# Side-chain choices in a minibinder for a tyrosine recombinase

The target is a tyrosine-type recombinase/integrase from Hyphomicrobiales.

Target sequence: MDFSCFGYHPDLESRLTFQEKWVLAWAVLARILSFAKDRGIITSNPCERGGRLYVADRRDKIWTEQDIAAVLSVGSPEIQAALILALWSGQRQGDLLRLPWSAYETPYIRLRQSKGGRRVAMPAGAPLRVLLDATSRRGPVILTNTLGRPWTSDGFRTSWAKTCERAGVSGLTFHDLRGTAVVRLAIAGASVPQIAAVTGHSLKDVEAILDAHYLGRDIQLAEAAVLKLEARTKL

Starting binder sequence: MSEEEKERIKERFIALARLIMRAVRLMAPELGDGEAVREMLRELQDILDNADDMTEDVAMIRVVRVVLRLRKAIIEEMMRRAQ

Predicted structure:
């Protein structure tokens, strides 16, 4: 895998956070280890789904860093762009597939949500700005399929589903990236009103998403403890 | 195995070594063990420099060892930051 397929520009590496760098590097590791597994050098890929213990039944429907990395590792540039845009904007699929370039007035994205008509103006985070600034404008909308045309809803859902299957990600949908964006902002320290201002959720909906996520937190703490143990084991 | 197959396999390992080298360099400013980073880069450069002199199995094992070292370093740094 080449980092350039993510719209990544090496000159901007210093602007990435540890978490953003970690996601990109992990995708590379997972791909190389998958290749080694196919050749019989190793029996399992320890970076598959992030190499951590996985609860098969996902209650909170939140994409993990490892899920995101897995999709980025196998997804086309068009799918990668959709993922990054959804993750950093927190907007619904329908609004994203029709989002025009004119909505991107650096460093802000401005749109009117089709559901409910709410106006949202939010700053585009650095990874999103890097993506958008490097993307060729193939027409009036930001997200295009491989033919350079706007995605149809069905065409996007099919391509997304196939990409998730290849990535080994099950039980999560593209729409779940909207709730994932809420959780990521909360972990970064954003208040409920700040999160609602970015994503366009009601305060009540933000609270519900966070409540559901925190019920699953004990599982992630157990995973982190096992990951610490794995980090002490040499291969 | 034909000479053409051996050459294609060699080109693949060079590409893999370069790819992991970029991942190591991406993570280098974030990792707290500069010696580990230098050792990984040196090993990758040695793989690149000696690609003609290695069997496929040896080259792949060496690449995998570097990948696992970087994985370990990333996990350790994640855990340090969580404390």
């Amino acid at each position: 895998m080449d980092f350039s397929c993510f719209g990544y520009h090496p000159d901007l590496e210093s602007r990435l956070t540890f978490q953003e760098k970690w996601v990109l590097a992990w995708a590379v590791l997972a791909r190389i280890l998958s290749f080694a597994k196919d050749r019989g050098i190793i029996t399992s890929n320890p970076c598959e789904r992030g190499g951590r213990l996985y609860v098969a039944d996902r209650r909170d429907k939140i994409w993990t860093e490892q899920d995101i990395a897995a999709v980025l590792s196998v997804g086309s540039p068009e799918i990668q762009a959709a993922l990054i845009l959804a993750l950093w904007s927190g907007q619904r699929q329908g609004d994203l597939l029709r989002l025009p370039w004119s909505a991107y007035e650096t460093p802000y994205i401005r749109l009117r949500q089709s559901k409910g008509g709410r106006r949202v103006a939010m700053p585009a985070g650095a990874p999103l700005r890097v993506l958008l600034d490097a993307t060729s404008r193939r027409g009036p909308v930001i997200l295009t399929n491989t033919l350079g045309r706007p995605w149809t809803s069905d065409g996007f859902r099919t391509s997304w589903a196939k990409t998730c299957e290849r990535a080994g990600v099950s039980g999560l949908t593209f729409h779940d990236l909207r709730g994932t964006a809420v959780v990521r902002l909360a972990i970064a320290g954003a208040s409920v009103p700040q999160i609602a201002a970015v994503t366009g959720h009601s305060l009540k909906d933000v609270e519900a998403i966070l409540d559901a996520h925190y019920l699953g937190r004990d599982i992630q703490l157990a995973e982190a403890a096992v990951l610490k143990l794995e980090a002490r084991t040499k291969l | 195995m034909s000479e053409e197959e051996k050459e294609r396999i060699k080109e693949r390992f060079i590409a893999l070594a370069r790819l992991i080298m970029r991942a190591v360099r991406l993570m280098a400013p974030e990792l707290g063990d500069g010696e580990a980073v230098r050792e990984m880069l040196r090993e990758l450069q040695d793989i690149l420099d000696n690609a003609d002199d290695m069997t496929e199995d040896v080259a792949m094992i060496r690449v995998v060892r570097v990948v696992l070292r970087l994985r370990k370093a990333i996990i350790e740094e994640m855990m340090r930051r969580a404390q």

All structures and changes in binding described here are computed predictions, unchecked by experiment.

## Around the target's F18, W22 and W26

Mutant 1. The starting binder is the first incumbent, the design to beat. Its E30, on helix 1, touches target F18 and forms a salt bridge with target K21, while its K72, on helix 3, has no steady contact. What do E30I and K72W do together?

Prediction: Computed binding goes down, and the mutant cannot be placed reliably on the target. Losing the charge pair or adding a bulky ring could be responsible, but the effects cannot be separated.

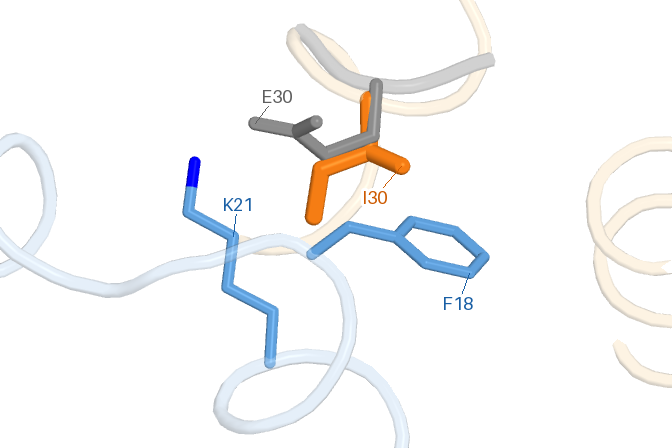
E30I laid onto the earlier pose, with the old side chain gray, the new one orange, and target F18 and K21 blue. Only one of the repeated predictions is pictured each time, with dashes for its possible hydrogen bonds; the text counts only contacts that most of the models share.

Mutant 2. Binder M78, on helix 3, rests against target F18 and W22. How does M78K compare?

Prediction: The score is about level, so the incumbent stays. Lysine reaches both rings, probably because its long hydrocarbon stem can stand in for methionine. The binder shifts, losing contacts with target M1, F3 and R39.

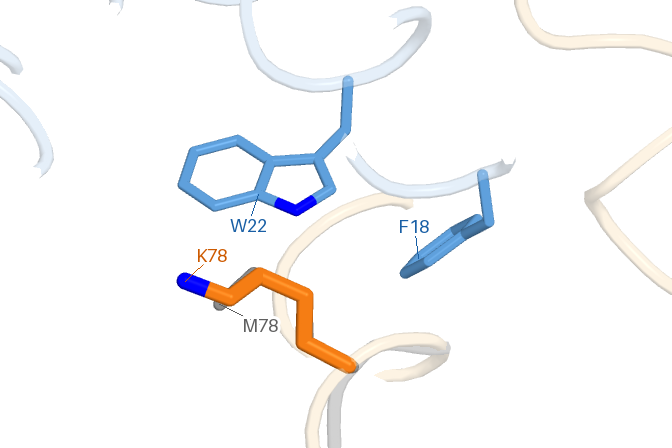
M78K beside target F18 and W22, with the old binder laid onto the new pose.

Mutant 3. Binder I75, on helix 3, lies against target W26. What follows from I75Y?

Prediction: The substitution is expected to hurt. No dependable bound arrangement emerges, so it is only an inference that tyrosine's larger, polar-tipped ring fits poorly here.

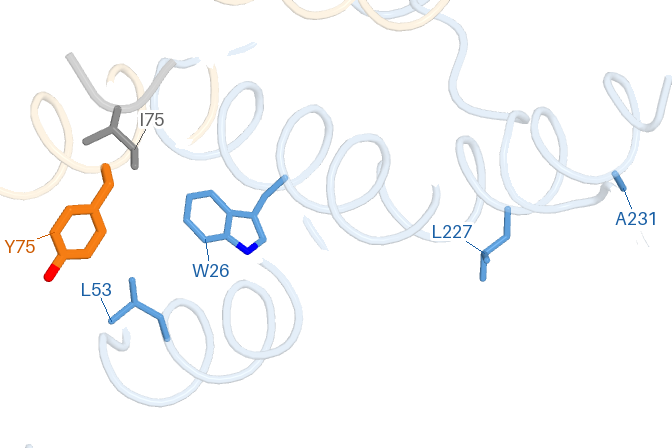
I75Y with target W26, L53, L227 and A231.

Mutant 4. On helix 3, binder R71 touches target W26, P46 and C47 and hydrogen-bonds to the P46 backbone. Binder M78 meets target F18 and W22. What happens with R71F and M78T?

Prediction: This is a predicted loss, with the binder's placement uncertain. Phenylalanine cannot supply arginine's hydrogen bond, and threonine has less reach than methionine. Either could matter.

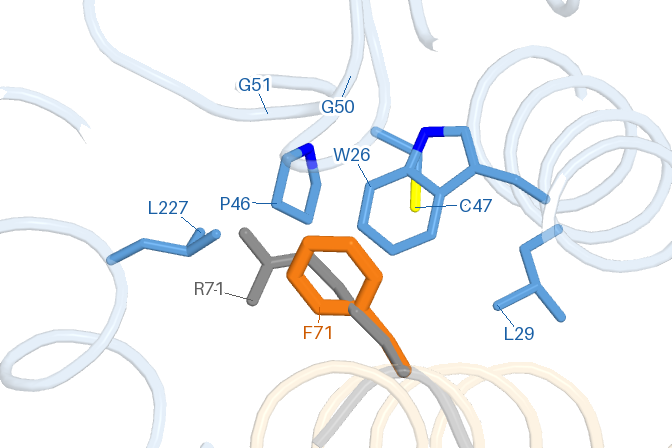
R71F laid onto the earlier pose, near target W26, P46 and C47.

## The hydrophobic stretch from target A25 to L33

Mutant 5. Along helix 3, binder V67 contacts target L29, I32 and L33, and binder I74 contacts target W22 and W26. What is the effect of V67A with I74M?

Prediction: The pair is predicted to boost binding greatly, and this mutant becomes the incumbent. Binder M74 keeps both tryptophans and adds target A25, while binder A67 retains only target L33. Binder E56 leaves target R39, and binder R71 loses its hydrogen bond to target P46. Less bulk at 67 and a flexible chain at 74 may seat the helix better, though neither substitution is tested alone.

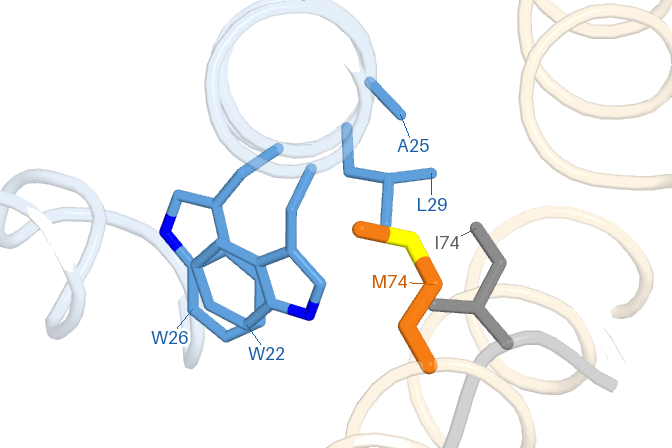
I74M among target W22, A25, W26 and L29.

Mutant 6. In this incumbent, binder I20 on helix 1 touches target I32. Does I20L make a difference?

Prediction: Computed binding goes up, and I20L is carried forward with V67A and I74M. Leucine still touches target I32, while contact fades between binder M27 and target W22, and between binder A67 and target L33. These contacts do not explain the gain; leucine's different branching may simply fit more comfortably.

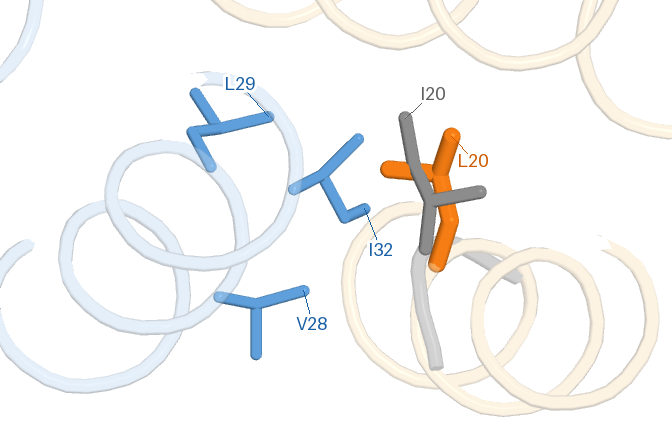
I20L near target V28, L29 and I32, with the old binder laid onto the new pose.

## The ends of the site, at target F18 and F35

Mutant 7. Binder E30 still touches target F18 and pairs with target K21, whereas binder I61 on helix 3 has no regular partner. How do E30W and I61L fare?

Prediction: Little change is expected, and neither is kept. Tryptophan covers target F18 and K21 without the salt bridge, and binder L61 and D57 reach target I41. Binder R22 pairs with target E13 and binder M27 regains target W22, but binder F13 leaves target F35. The gains and losses may cancel.

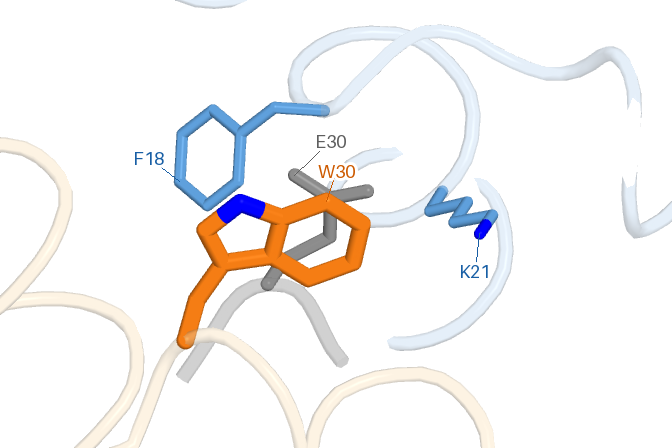
E30W with target F18 and K21.

Mutant 8. Binder F13 on helix 1 leans on target F35, and binder M78 on target F18 and W22. What comes of F13T plus M78Q?

Prediction: The mutant roughly ties by the score, leaving the incumbent in place. Threonine only grazes target F35, and glutamine keeps target W22 while trading F18 for Y54. In the shifted pose, binder L26 loses target F3, but binder M60 picks up target F35 and A36, and binder M27 target W22, which may compensate.

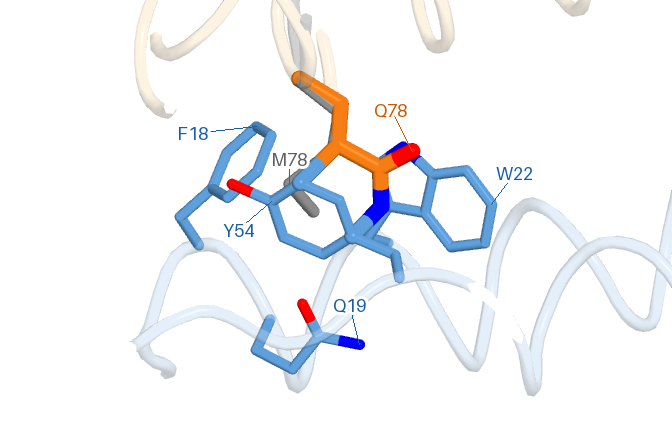
M78Q with target F18, W22 and Y54, the old binder overlaid on the new pose.

Mutant 9. Binder M60, on helix 3, sits against target R39 and I41. What does M60L do?

Prediction: Computed binding holds about steady, so the substitution is not adopted. Leucine keeps both partners and adds target F35. The binder moves and its E56 forms a salt bridge with target R39, but its F13 and L26 lose target F35 and F3, respectively. This looks like an even exchange.

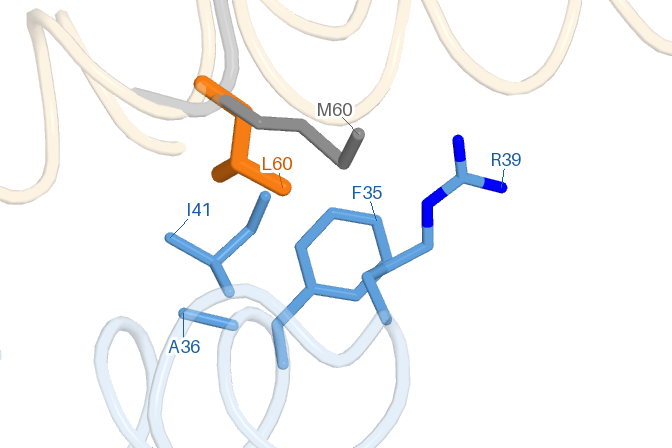
M60L among target F35, A36, R39 and I41, the old binder overlaid on the new pose.

## The target's N-terminus and the helix bearing K21

Mutant 10. On helix 1, binder L19 touches target M1, D2, F3 and V28, and binder L26 touches target F3, E13, K21 and L24. Where do L19V and L26K lead?

Prediction: They are predicted to diminish binding. The pose changes, leaving valine with only target V28 and lysine with only target K21, while binder A23 loses target V28. Thinner hydrophobic packing and a positive charge beside target K21 are both plausible causes.

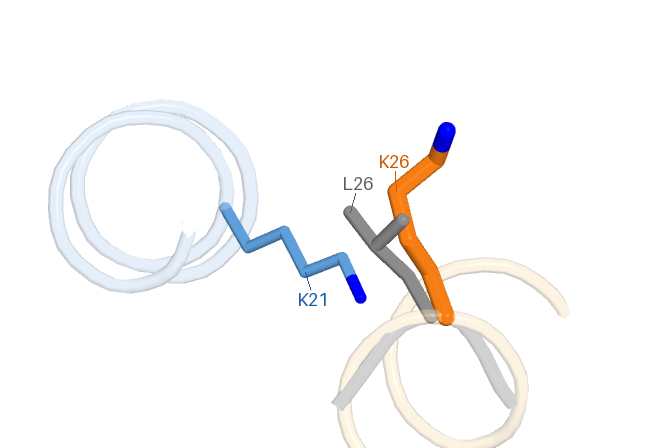
L26K beside target K21, with the old binder laid onto the new pose.

Mutant 11. Binder L26 spans target F3, E13, K21 and L24, and binder I75 meets target W26. What about L26I with I75Y?

Prediction: This mutant is inferior by the score. The binder shifts, isoleucine holds only target K21, and tyrosine leaves target W26 and merely brushes W22. Leucine's shape may matter at 26, but I75Y alone is already a predicted loss in the starting binder and could account for the result.

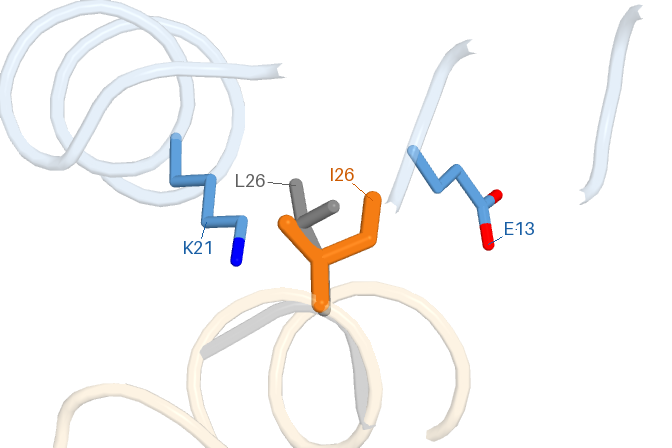
L26I with target E13 and K21, the old binder overlaid on the new pose.

Mutant 12. Binder M27, on helix 1, nestles among target F18, K21 and A25, while binder A67 skims target L29, I32 and L33. How does the design respond to M27E and A67W?

Prediction: Computed binding falls sharply, and no trustworthy pose is found. Glutamate would bring charge into largely nonpolar surroundings, and tryptophan probably needs more room than position 67 offers. Their separate costs are unknown.

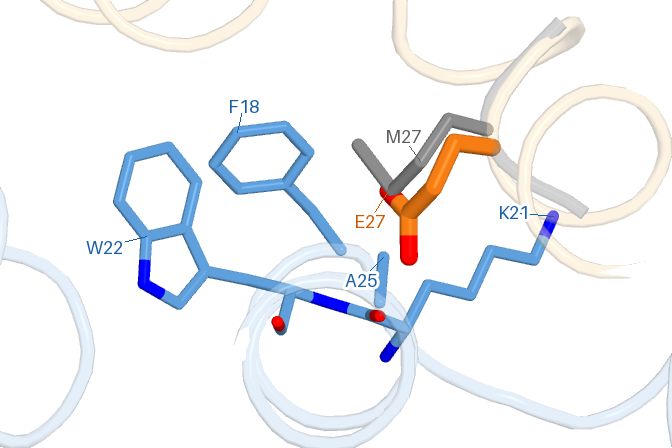
M27E laid onto the earlier pose, amid target F18, K21, W22 and A25.

Mutant 13. Binder R22 on helix 1 touches target F3, and binder R65 on helix 3 makes no lasting contact. Do R22H and R65K matter?

Prediction: The score is essentially unchanged, and the incumbent remains. Despite a shift in pose, histidine still meets target F3 and lysine has no steady partner, suggesting that neither position specifically needs arginine.

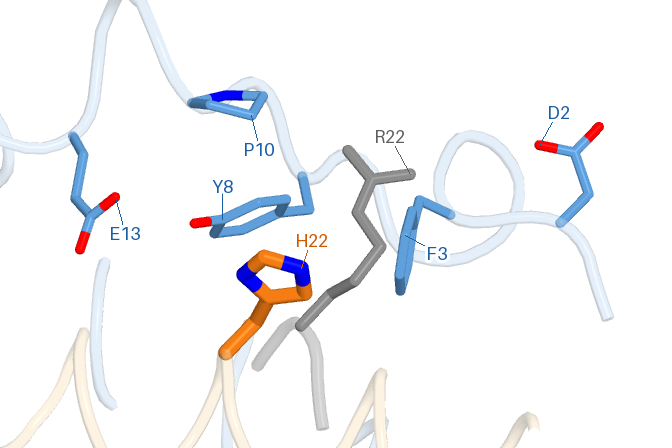
R22H near target F3, Y8 and E13.

## Along the target from F18 to I41

Mutant 14. Binder L19 contacts target M1, D2, F3 and V28, and binder M60 contacts target R39 and I41. What results from combining L19E and M60L?

Prediction: The pair is expected to help, and both substitutions join the incumbent. Glutamate gives up the target's N-terminus, keeps V28 and forms a salt bridge with target R31. Leucine touches target F35, A36, R39 and I41. As the binder resettles, its E56 pairs with target R39, its M27 gains target W22 and its V64 gains target L33, while its F13 and L16 lose target F35 and I32, respectively. Because M60L alone is neutral, L19E and its charge pair probably make the difference, perhaps in concert with the leucine.

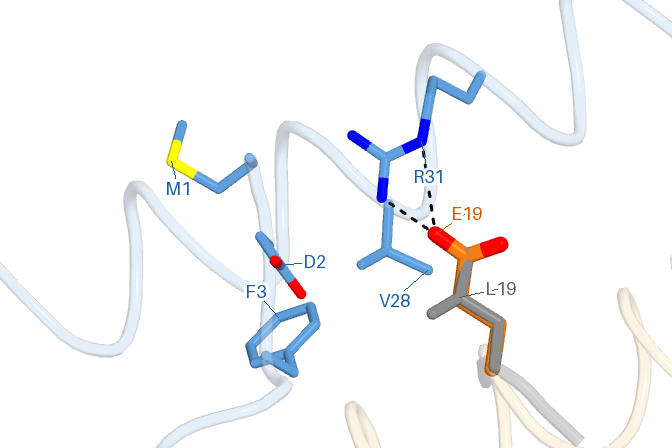
L19E with target M1, D2, F3, V28 and R31.

Mutant 15. Binder M27 now touches target F18, K21, W22 and A25, and binder E30 lies on target F18 and pairs with K21. What do M27I and E30V bring?

Prediction: A large predicted loss follows. Isoleucine retains only target K21 and W22, and valine only target F18. The binder shifts, losing its V64 contact with target L33 and the hydrogen bonds from its R71 and M74 to target Q66 and W22. Short, branched side chains seem to lack the reach needed here, although neither can be blamed individually.

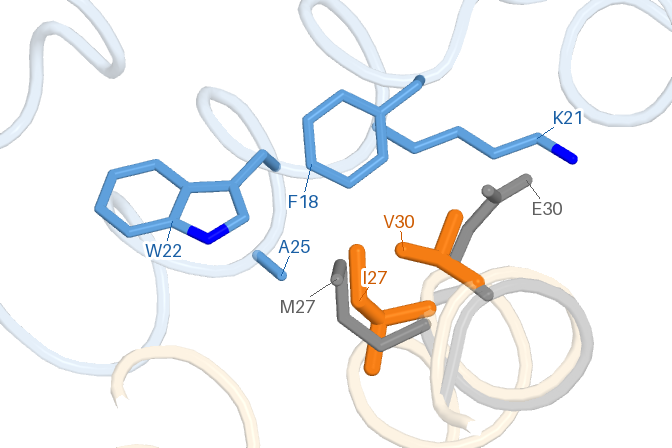
M27I and E30V with target F18, K21, W22 and A25, the old binder overlaid on the new pose.

Mutant 16. Binder A67 lightly brushes target L29, I32 and L33, and binder Q83, in the terminal loop, rests on target W88 and R184. How do A67R and Q83E compare with the incumbent?

Prediction: They are far inferior by the score. Arginine presses on target L29, I32 and L33 and hydrogen-bonds to the L29 backbone, while glutamate has no stable contact. The displaced binder gains other contacts at target L29 and I32 but loses some at L33 and P46. Burying a large charged group probably costs more than it returns, though the detached tail may contribute.

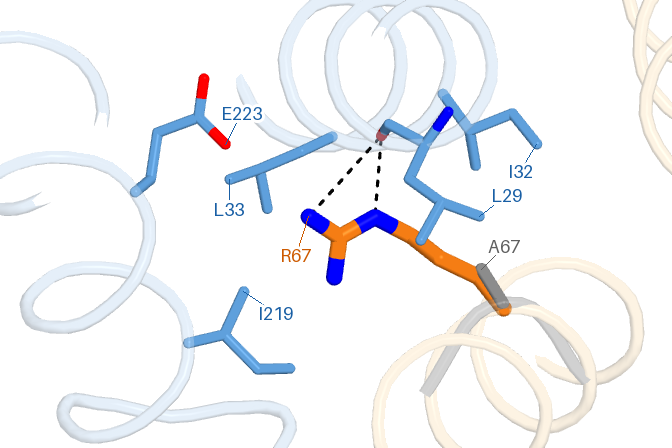
A67R against target L29, I32 and L33, with the old binder laid onto the new pose.

## The whole interface

The best design is mutant 14, which carries L19E, I20L, M60L, V67A and I74M and is predicted to bind far better than the start.

Its sequence: MSEEEKERIKERFIALARELMRAVRLMAPELGDGEAVREMLRELQDILDNADDMTEDVALIRVVRVALRLRKAMIEEMMRRAQ

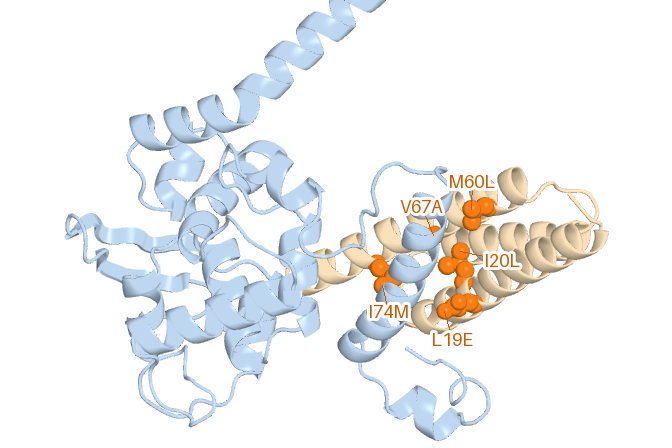
The final complex, with the target pale blue, the binder pale orange and side chains that differ from the start as orange spheres.

The predictions favor a binder that lays helices 1 and 3 along the target's hydrophobic surface from F18 to I41. At the center, they prefer a small alanine at binder position 67 together with a flexible methionine at 74, plus leucine at 20 against target I32. Binder L26, M27 and I75 supply nonpolar packing worth keeping, and binder R71 covers target W26 and P46.

Around this core, the favored design matches charges: binder E19 with target R31, binder E30 with target K21, and binder E56 with target R39, with binder L60 packed alongside. Binder positions 13, 22, 61, 65 and 78 appear more tolerant.

The predictions argue against tyrosine at binder position 75. On the less direct evidence of paired substitutions, they also disfavor bulk or charge at 67, charge at 26 or 27, and short, branched side chains at 26, 27 or 30.